# Designing a nanobody against ribosomal protein bS20

The target is small ribosomal subunit protein bS20 from Chloroflexota.

Target sequence: MPNRKQGNKAARTAERKRLRNRLVRRSVKTLVTKAKSAVDAREESAYQKTKLAISSVDKAVSKGVIHRNKGARLKSLLMRNLGKGQGATG

Starting nanobody, numbered sequentially along the chain: QVQLQESGGGLVQAGGSLRLSCAASGTTISTYNSGWYRQAPGKEREFVAAIYRDGWTIYADSVKGRFTISRDNAKNTVYLQMNSLKPEDTAVYYCAVSTSNFPSRRGYDYWGQGTQVTVSS

Predicted starting complex, target first:
Amino acid sequence: MPNRKQGNKAARTAERKRLRNRLVRRSVKTLVTKAKSAVDAREESAYQKTKLAISSVDKAVSKGVIHRNKGARLKSLLMRNLGKGQGATG
Amino acid sequence: QVQLQESGGGLVQAGGSLRLSCAASGTTISTYNSGWYRQAPGKEREFVAAIYRDGWTIYADSVKGRFTISRDNAKNTVYLQMNSLKPEDTAVYYCAVSTSNFPSRRGYDYWGQGTQVTVSS
Repeated sequence: MPNRKQGNKAARTAERKRLRNRLVRRSVKTLVTKAKSAVDAREESAYQKTKLAISSVDKAVSKGVIHRNKGARLKSLLMRNLGKGQGATG
Repeated sequence: QVQLQESGGGLVQAGGSLRLSCAASGTTISTYNSGWYRQAPGKEREFVAAIYRDGWTIYADSVKGRFTISRDNAKNTVYLQMNSLKPEDTAVYYCAVSTSNFPSRRGYDYWGQGTQVTVSS
């Protein structure tokens, strides 16, 4: 068992990691929501916001904050939404 | 004067393939985001595929996995490779370009005149 001093440092390190992971997940959710909203509103920035959201998903997967399968699902959804937003008429 | 000319349409059996071309003149195609749209009789024009200036591509759900958009900057041309064609792919296909990163359906700068694709069962 770790001694009291080592245990306290390990607990603080684990807490910092939990907080970081929560912030990353929250940031990804925010960017995904903003990308979808921009597509729905037909904003000029929808393409750039979609790319930003996809990048944030990839980074979260690389950091192990989001599972690979969830990342793939989110990216597929983002690309599908962008395609629907391109419209059917000119 | 910017012009877009589609070619490569025609009659094809279901399951077949066609490659559409969109040759640009009076401009450099790589400075635009480019897209393919189609319109079947009695229906609204619908999005098929787009390729952005940076090469990023997107597709409508109905064509994903069967169609591939690409660009050849040296030939100033955008392509649509259409594989595993179905009768519901029958339409006039239009290419369009825009300086906008996310053009609305009315926001495209230039449109081609269209090429007919007919897929028989």

All structures and outcomes here are computed: each verdict rests on a predicted interface, not on a laboratory measurement.

## CDR2 and its CDR3 neighbors

What does Trp56Phe + Ser104Gly do, when binder Trp56 lies against target Tyr47, Lys51, Ile54, Met79 and Leu82, and Ser104 has no lasting contact? The modelled interface improves, and this design becomes the reference, the running best. Phe56 keeps Tyr47, Ile54 and Met79, while the Gly104 backbone hydrogen-bonds to target Thr89. Glycine may let the loop bend closer, though either replacement could be responsible.

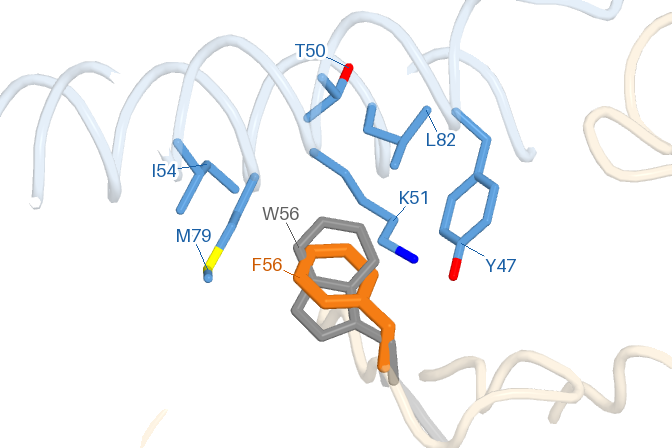
Trp56Phe near target Tyr47, Ile54 and Met79, with the old side chain gray, the new one orange and target residues blue. Only one of the repeated predictions is pictured each time, with dashes for its possible hydrogen bonds; the text follows the consensus of the predictions, so the two can differ.

Binder Tyr52 touches target Tyr47 and hydrogen-bonds to Gln86, Ser100 bonds to Glu44, and Gly104 to Thr89. How does Tyr52Leu + Ser100Thr + Gly104Thr fare? It comes out far behind in the prediction, with no reliable placement. Losing the ring or stiffening the loop could each explain this.

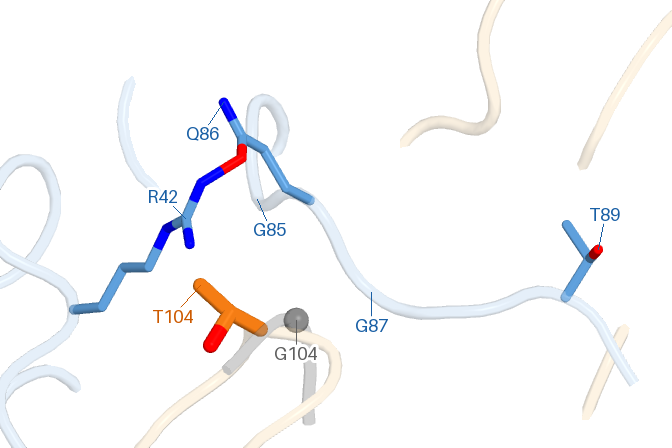
Gly104Thr near target Gly85, Gln86 and Thr89.

What follows from Asp54His + Phe56Leu, given that Asp54 hydrogen-bonds to target Tyr47 and pairs with Lys51, beside Phe56 on Tyr47, Ile54 and Met79? Computed binding goes down sharply, and the binding mode becomes uncertain. Histidine lacks the negative charge that suits lysine, and leucine offers less surface, so both are suspects.

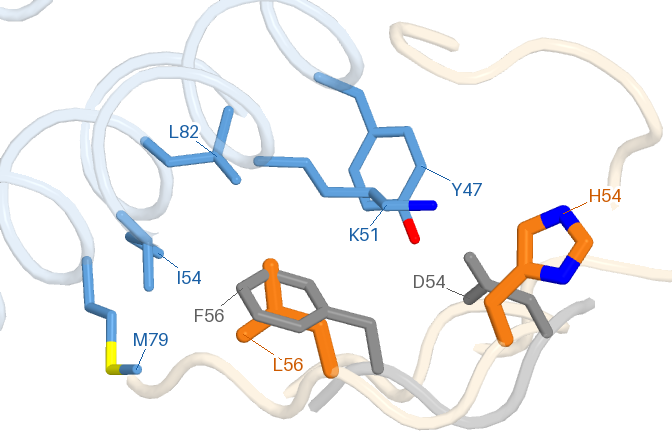
Asp54His + Phe56Leu near target Tyr47, Lys51 and Met79.

How does Tyr52Trp alone affect a position that touches target Tyr47 and bonds to Gln86? The prediction is essentially level, and the reference stays. Trp52 lies against Tyr47, Leu82 and Gln86, so broader packing may offset the lost hydrogen bond.

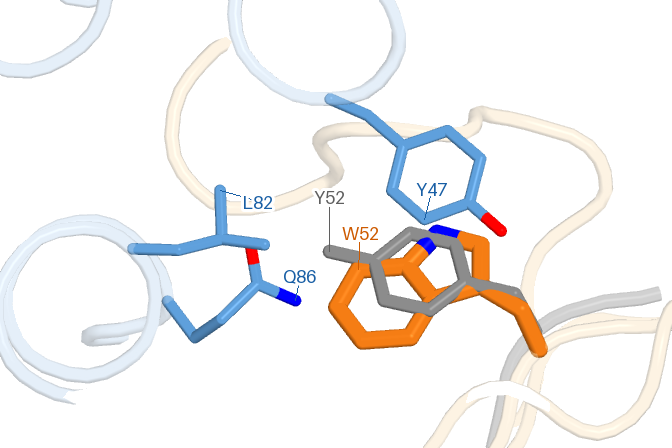
Tyr52Trp near target Tyr47, Leu82 and Gln86.

What about Tyr52Thr + Tyr108Phe, where Tyr52 has those same partners and Tyr108 only grazes target Gln86? The pair is computed to be strongly unfavorable, yielding no dependable arrangement. Removing the well-engaged ring at 52 is the likelier cause, although it is not isolated.

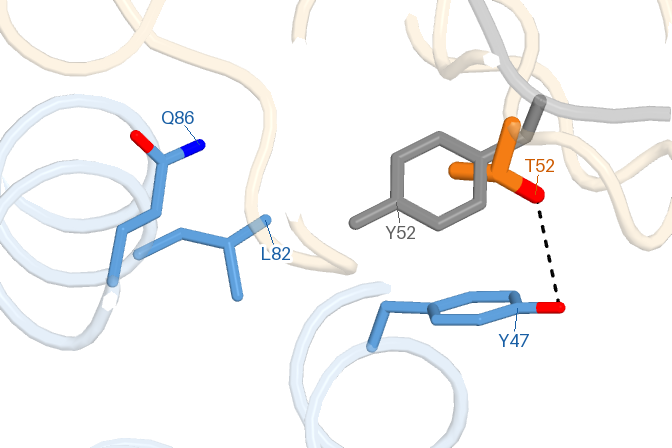
Tyr52Thr near target Tyr47, Leu82 and Gln86.

Tyr52 still meets target Tyr47 and Gln86, Ile58 touches Leu82 and Gln86, and Arg105 rests against Arg42. What does Tyr52Trp + Ile58Leu + Arg105Ala bring? Computed binding goes up, and all three replacements enter the reference. Trp52 adds Leu82, Leu58 covers Met79, Leu82 and Gly83, and Ala105 still touches Arg42, though binder Asp61 loses its packing against target Arg80. Since Tyr52Trp alone was neutral, the gain may reflect leucine's fit or the removal of a positive charge beside Arg42.

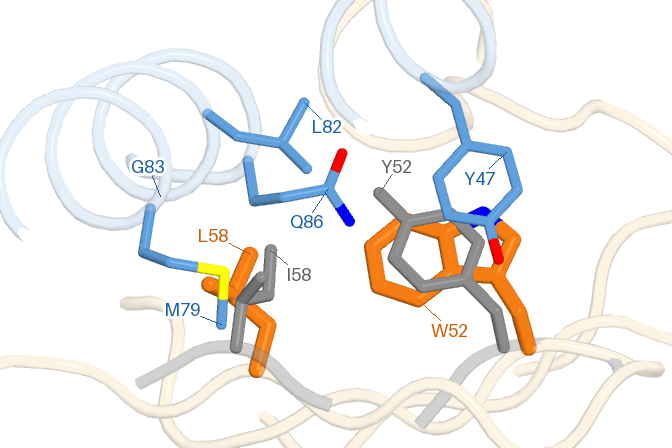
Tyr52Trp + Ile58Leu near target Tyr47, Met79, Leu82 and Gly83.

Trp52 now spans target Tyr47, Leu82 and Gln86; Asn101 touches Tyr47 and bonds through its backbone to Glu44; Phe102 sits among Val39, Arg42, Ala46, Leu82, Gly85 and Gln86. How does Trp52Phe + Asn101Met + Phe102Tyr compare? It is far inferior by the score, and the nanobody shifts. Phe52 retains only Tyr47, and Met101 makes glancing contacts. Tyr102 bonds to the Leu82 backbone but leaves Val39, Arg42 and Gln86, perhaps because its hydroxyl repositions the ring.

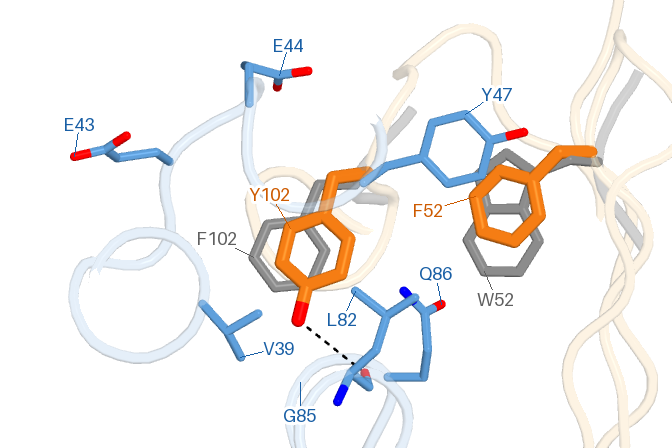
Trp52Phe + Phe102Tyr near target Val39, Tyr47, Leu82 and Gln86.

## Around the target's Glu44, Tyr47 and Gln86

What happens with Ala50Leu + Gly104Thr + Arg106Leu, when Ala50 brushes target Gln86, the Gly104 backbone now bonds to Gln86, and Arg106 forms a salt bridge with Glu44? The modelled interface deteriorates greatly. Leu50 presses against Gln86, which binder Trp52 loses, while the backbone bond and salt bridge both disappear. Crowding and lost polar contacts may share the blame.

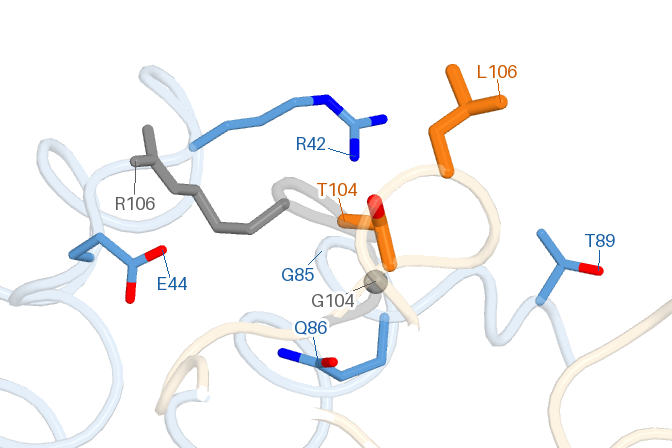
Gly104Thr + Arg106Leu near target Arg42, Glu44 and Gln86.

With Ser100 hydrogen-bonded to target Glu44 and Gly104 to Gln86, where does Ser100Gly + Gly104Thr land? It lands far behind in the prediction. Both bonds vanish, and although Thr104 touches Gly85 and Gln86, binder Phe102 loses Gln86 and Ala105 loses Arg42. Threonine may distort a turn that suits glycine, but it always appears alongside other replacements.

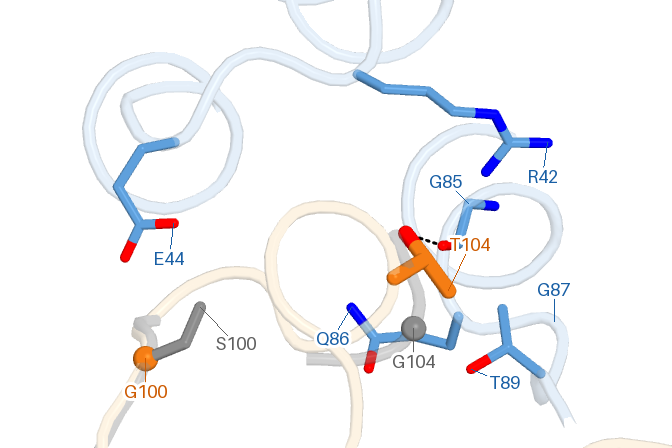
Ser100Gly + Gly104Thr near target Glu44, Gly85 and Gln86.

What is the effect of Trp52Glu on the ring's site against target Tyr47, Leu82 and Gln86? Computed binding goes down steeply, and no trustworthy complex emerges. This single replacement suggests that the largely nonpolar patch needs a broad ring and accommodates a charge poorly.

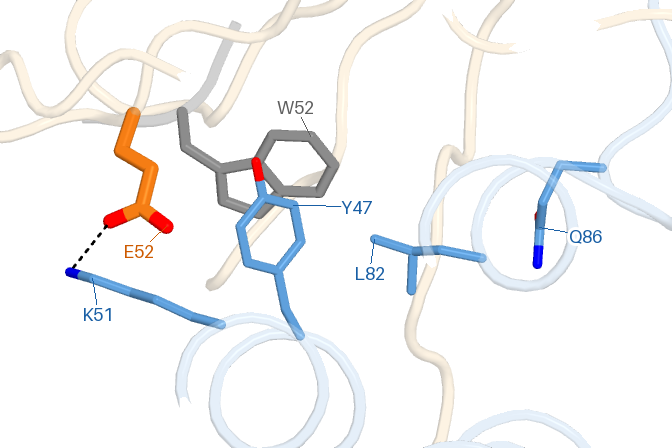
Trp52Glu near target Tyr47, Leu82 and Gln86.

How does Asn101Trp fare, given asparagine's contact with target Tyr47 and backbone bond to Glu44? It is superior by the score and joins the reference. Trp101 lies against Tyr47 and Gln48, and its larger surface apparently outweighs the lost bond.

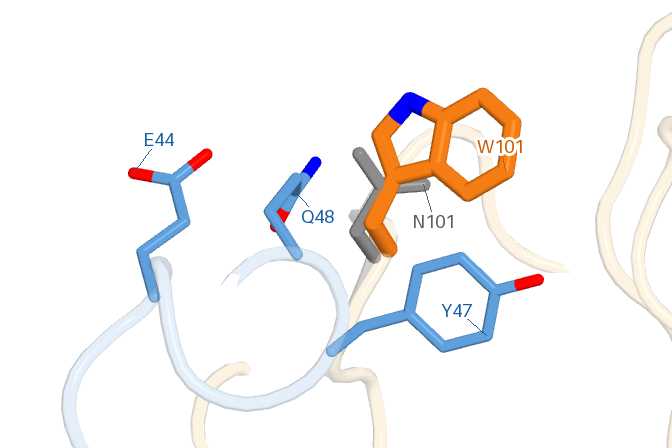
Asn101Trp near target Glu44, Tyr47 and Gln48.

## The CDR3 backbone

Binder Gly107 makes no persistent target contact, so what does Gly107Pro do? It is computed to be highly unfavorable, leaving the nanobody's placement unresolved. Contacts do not explain this; proline may forbid a backbone shape the loop needs.

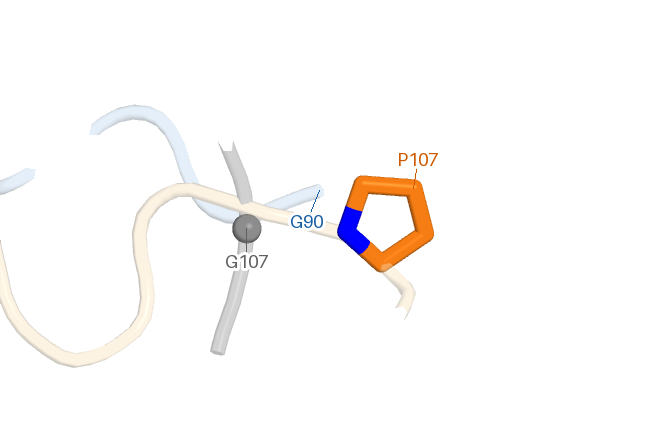
Gly107Pro laid onto the earlier design's pose, near target Gly90.

And what of Pro103Ala, at a position that only skims target Gln86? The modelled interface deteriorates severely. Ala103 skims Gln86 too, but binder Ala105 loses Arg42 and Arg106 loses its salt bridge to Glu44. Proline probably holds these neighbors in position.

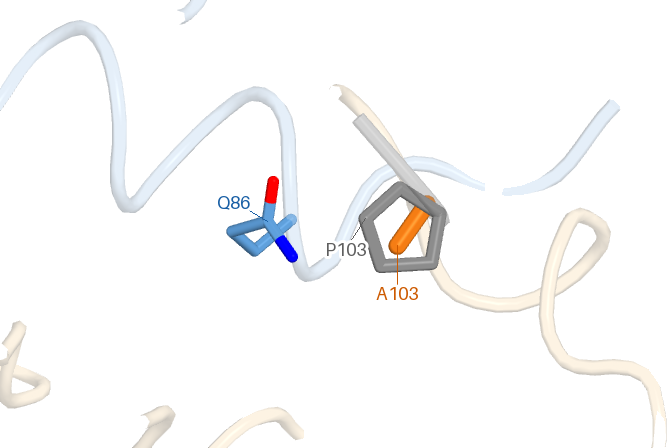
Pro103Ala near target Gln86.

## The patch at target Met79 and Leu82

How does Leu58Phe compare, when leucine covers target Met79, Leu82 and Gly83? It comes out far behind in the prediction. Phe58 keeps only Met79, and binder Ala105 loses Arg42. The rigid ring seems to fit poorly here despite being hydrophobic.

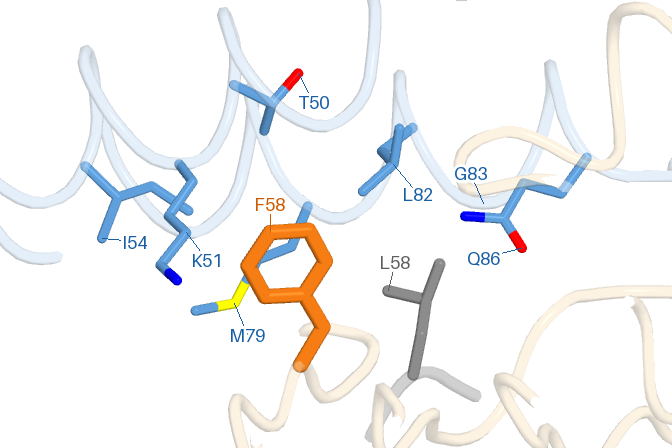
Leu58Phe near target Met79, Leu82 and Gly83.

Leu58 occupies that patch, Trp101 meets target Tyr47 and Gln48, and the Gly104 backbone now bonds to Arg42. What results from Leu58Arg + Trp101Val + Gly104Ser? Computed binding goes down drastically, with no credible docking. The added charge, smaller side chain and lost flexibility could all contribute.

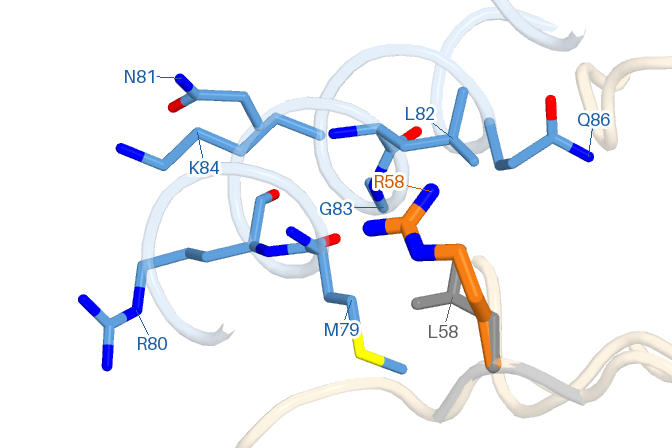
Leu58Arg laid onto the earlier design's pose, near target Met79, Arg80 and Leu82.

What does Leu58Arg do by itself at target Met79, Leu82 and Gly83? It too is far inferior by the score and lacks a settled position, so it could account for the preceding result alone. Arginine probably suits neither the nonpolar patch nor the nearby target Arg80 and Lys84.

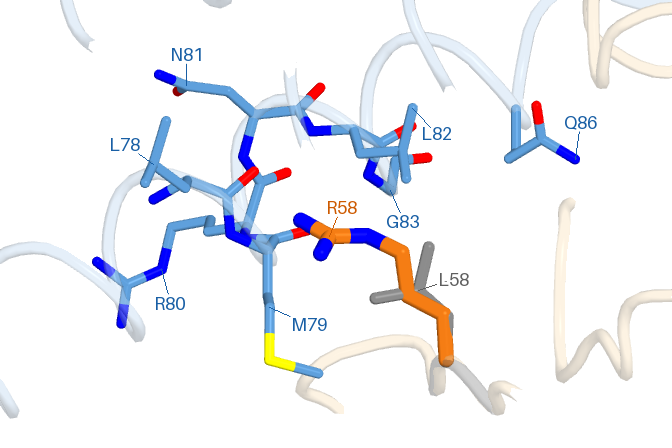
Leu58Arg alone, laid onto the earlier design's pose, near target Met79, Leu82 and Gly83.

## The pocket at target Val39 and Ala46

What does Phe102Trp do to a ring enclosed by target Val39, Arg42, Glu44, Ala46, Leu82, Gly85 and Gln86? It is computed to be unfavorable. Trp102 keeps most partners and hydrogen-bonds to Gln86, but gives up Glu44, while binder Ala105 moves from Arg42 to Glu44. The extra bulk may displace the loop.

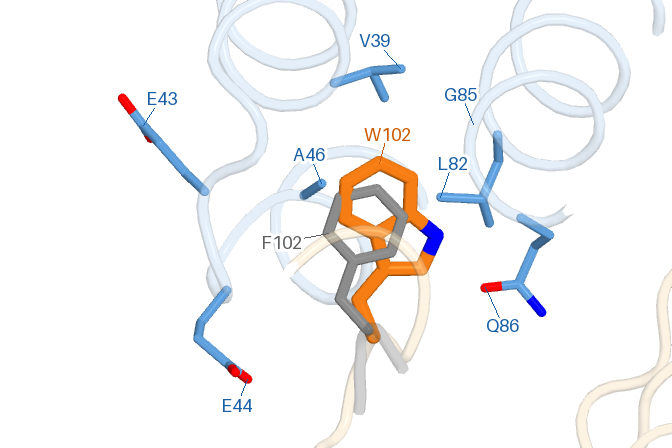
Phe102Trp near target Val39, Ala46, Leu82 and Gln86.

How does Phe102Arg fare in that same pocket? The modelled interface deteriorates dramatically. Arg102 touches only Glu44, Ala105 loses Arg42, and Arg106 loses its salt bridge. The charged side chain apparently cannot replace the ring's nonpolar packing.

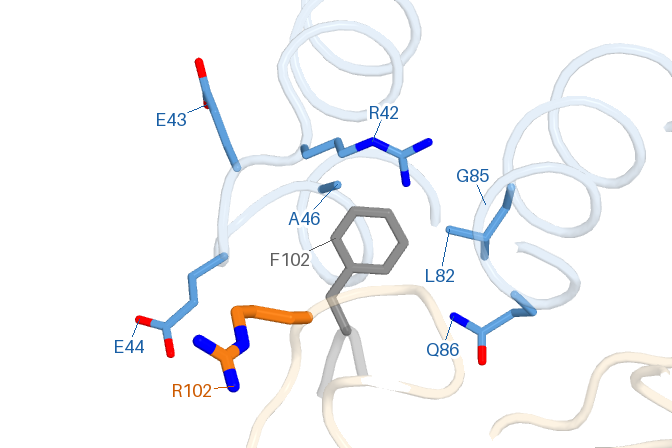
Phe102Arg near target Glu44, Ala46 and Leu82.

## What the target wants

The best design carries Tyr52Trp + Trp56Phe + Ile58Leu + Asn101Trp + Ser104Gly + Arg105Ala. It comes out far ahead of the start in the prediction, with moderate confidence in its interface.

Its sequence: QVQLQESGGGLVQAGGSLRLSCAASGTTISTYNSGWYRQAPGKEREFVAAIWRDGFTLYADSVKGRFTISRDNAKNTVYLQMNSLKPEDTAVYYCAVSTSWFPGARGYDYWGQGTQVTVSS

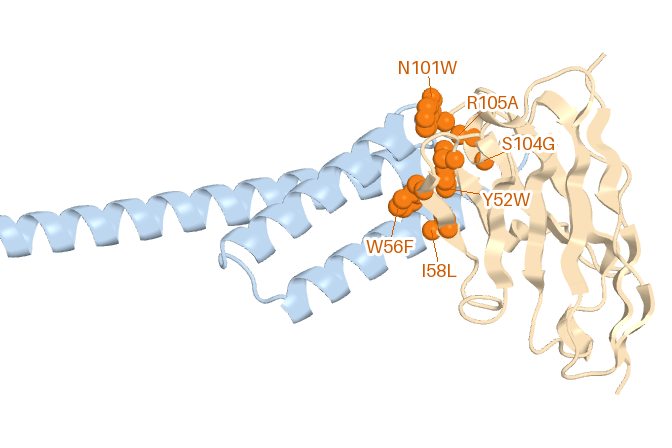
The whole final complex, with the target pale blue, the binder pale orange and side chains that differ from the start as orange spheres.

The predictions favor aromatic binder residues around target Tyr47: tryptophan or tyrosine at 52, phenylalanine at 56 and tryptophan at 101. They prefer leucine at 58 against target Met79 and Leu82, and phenylalanine at 102 in the pocket by Val39 and Ala46.

Around this core, the best model pairs binder Asp54, Asp61 and Arg106 with target Lys51, Arg80 and Glu44, respectively, and sets framework Tyr37 and Phe47 against target Gln86. These contacts were not tested singly.

In CDR3, the predictions favor keeping Pro103 and Gly107 and, less directly, Gly104 and an uncharged residue at 105. They argue against glutamate at 52, arginine at 58 or 102, bulkier side chains at those last two positions, and replacements that disturb the loop's shape.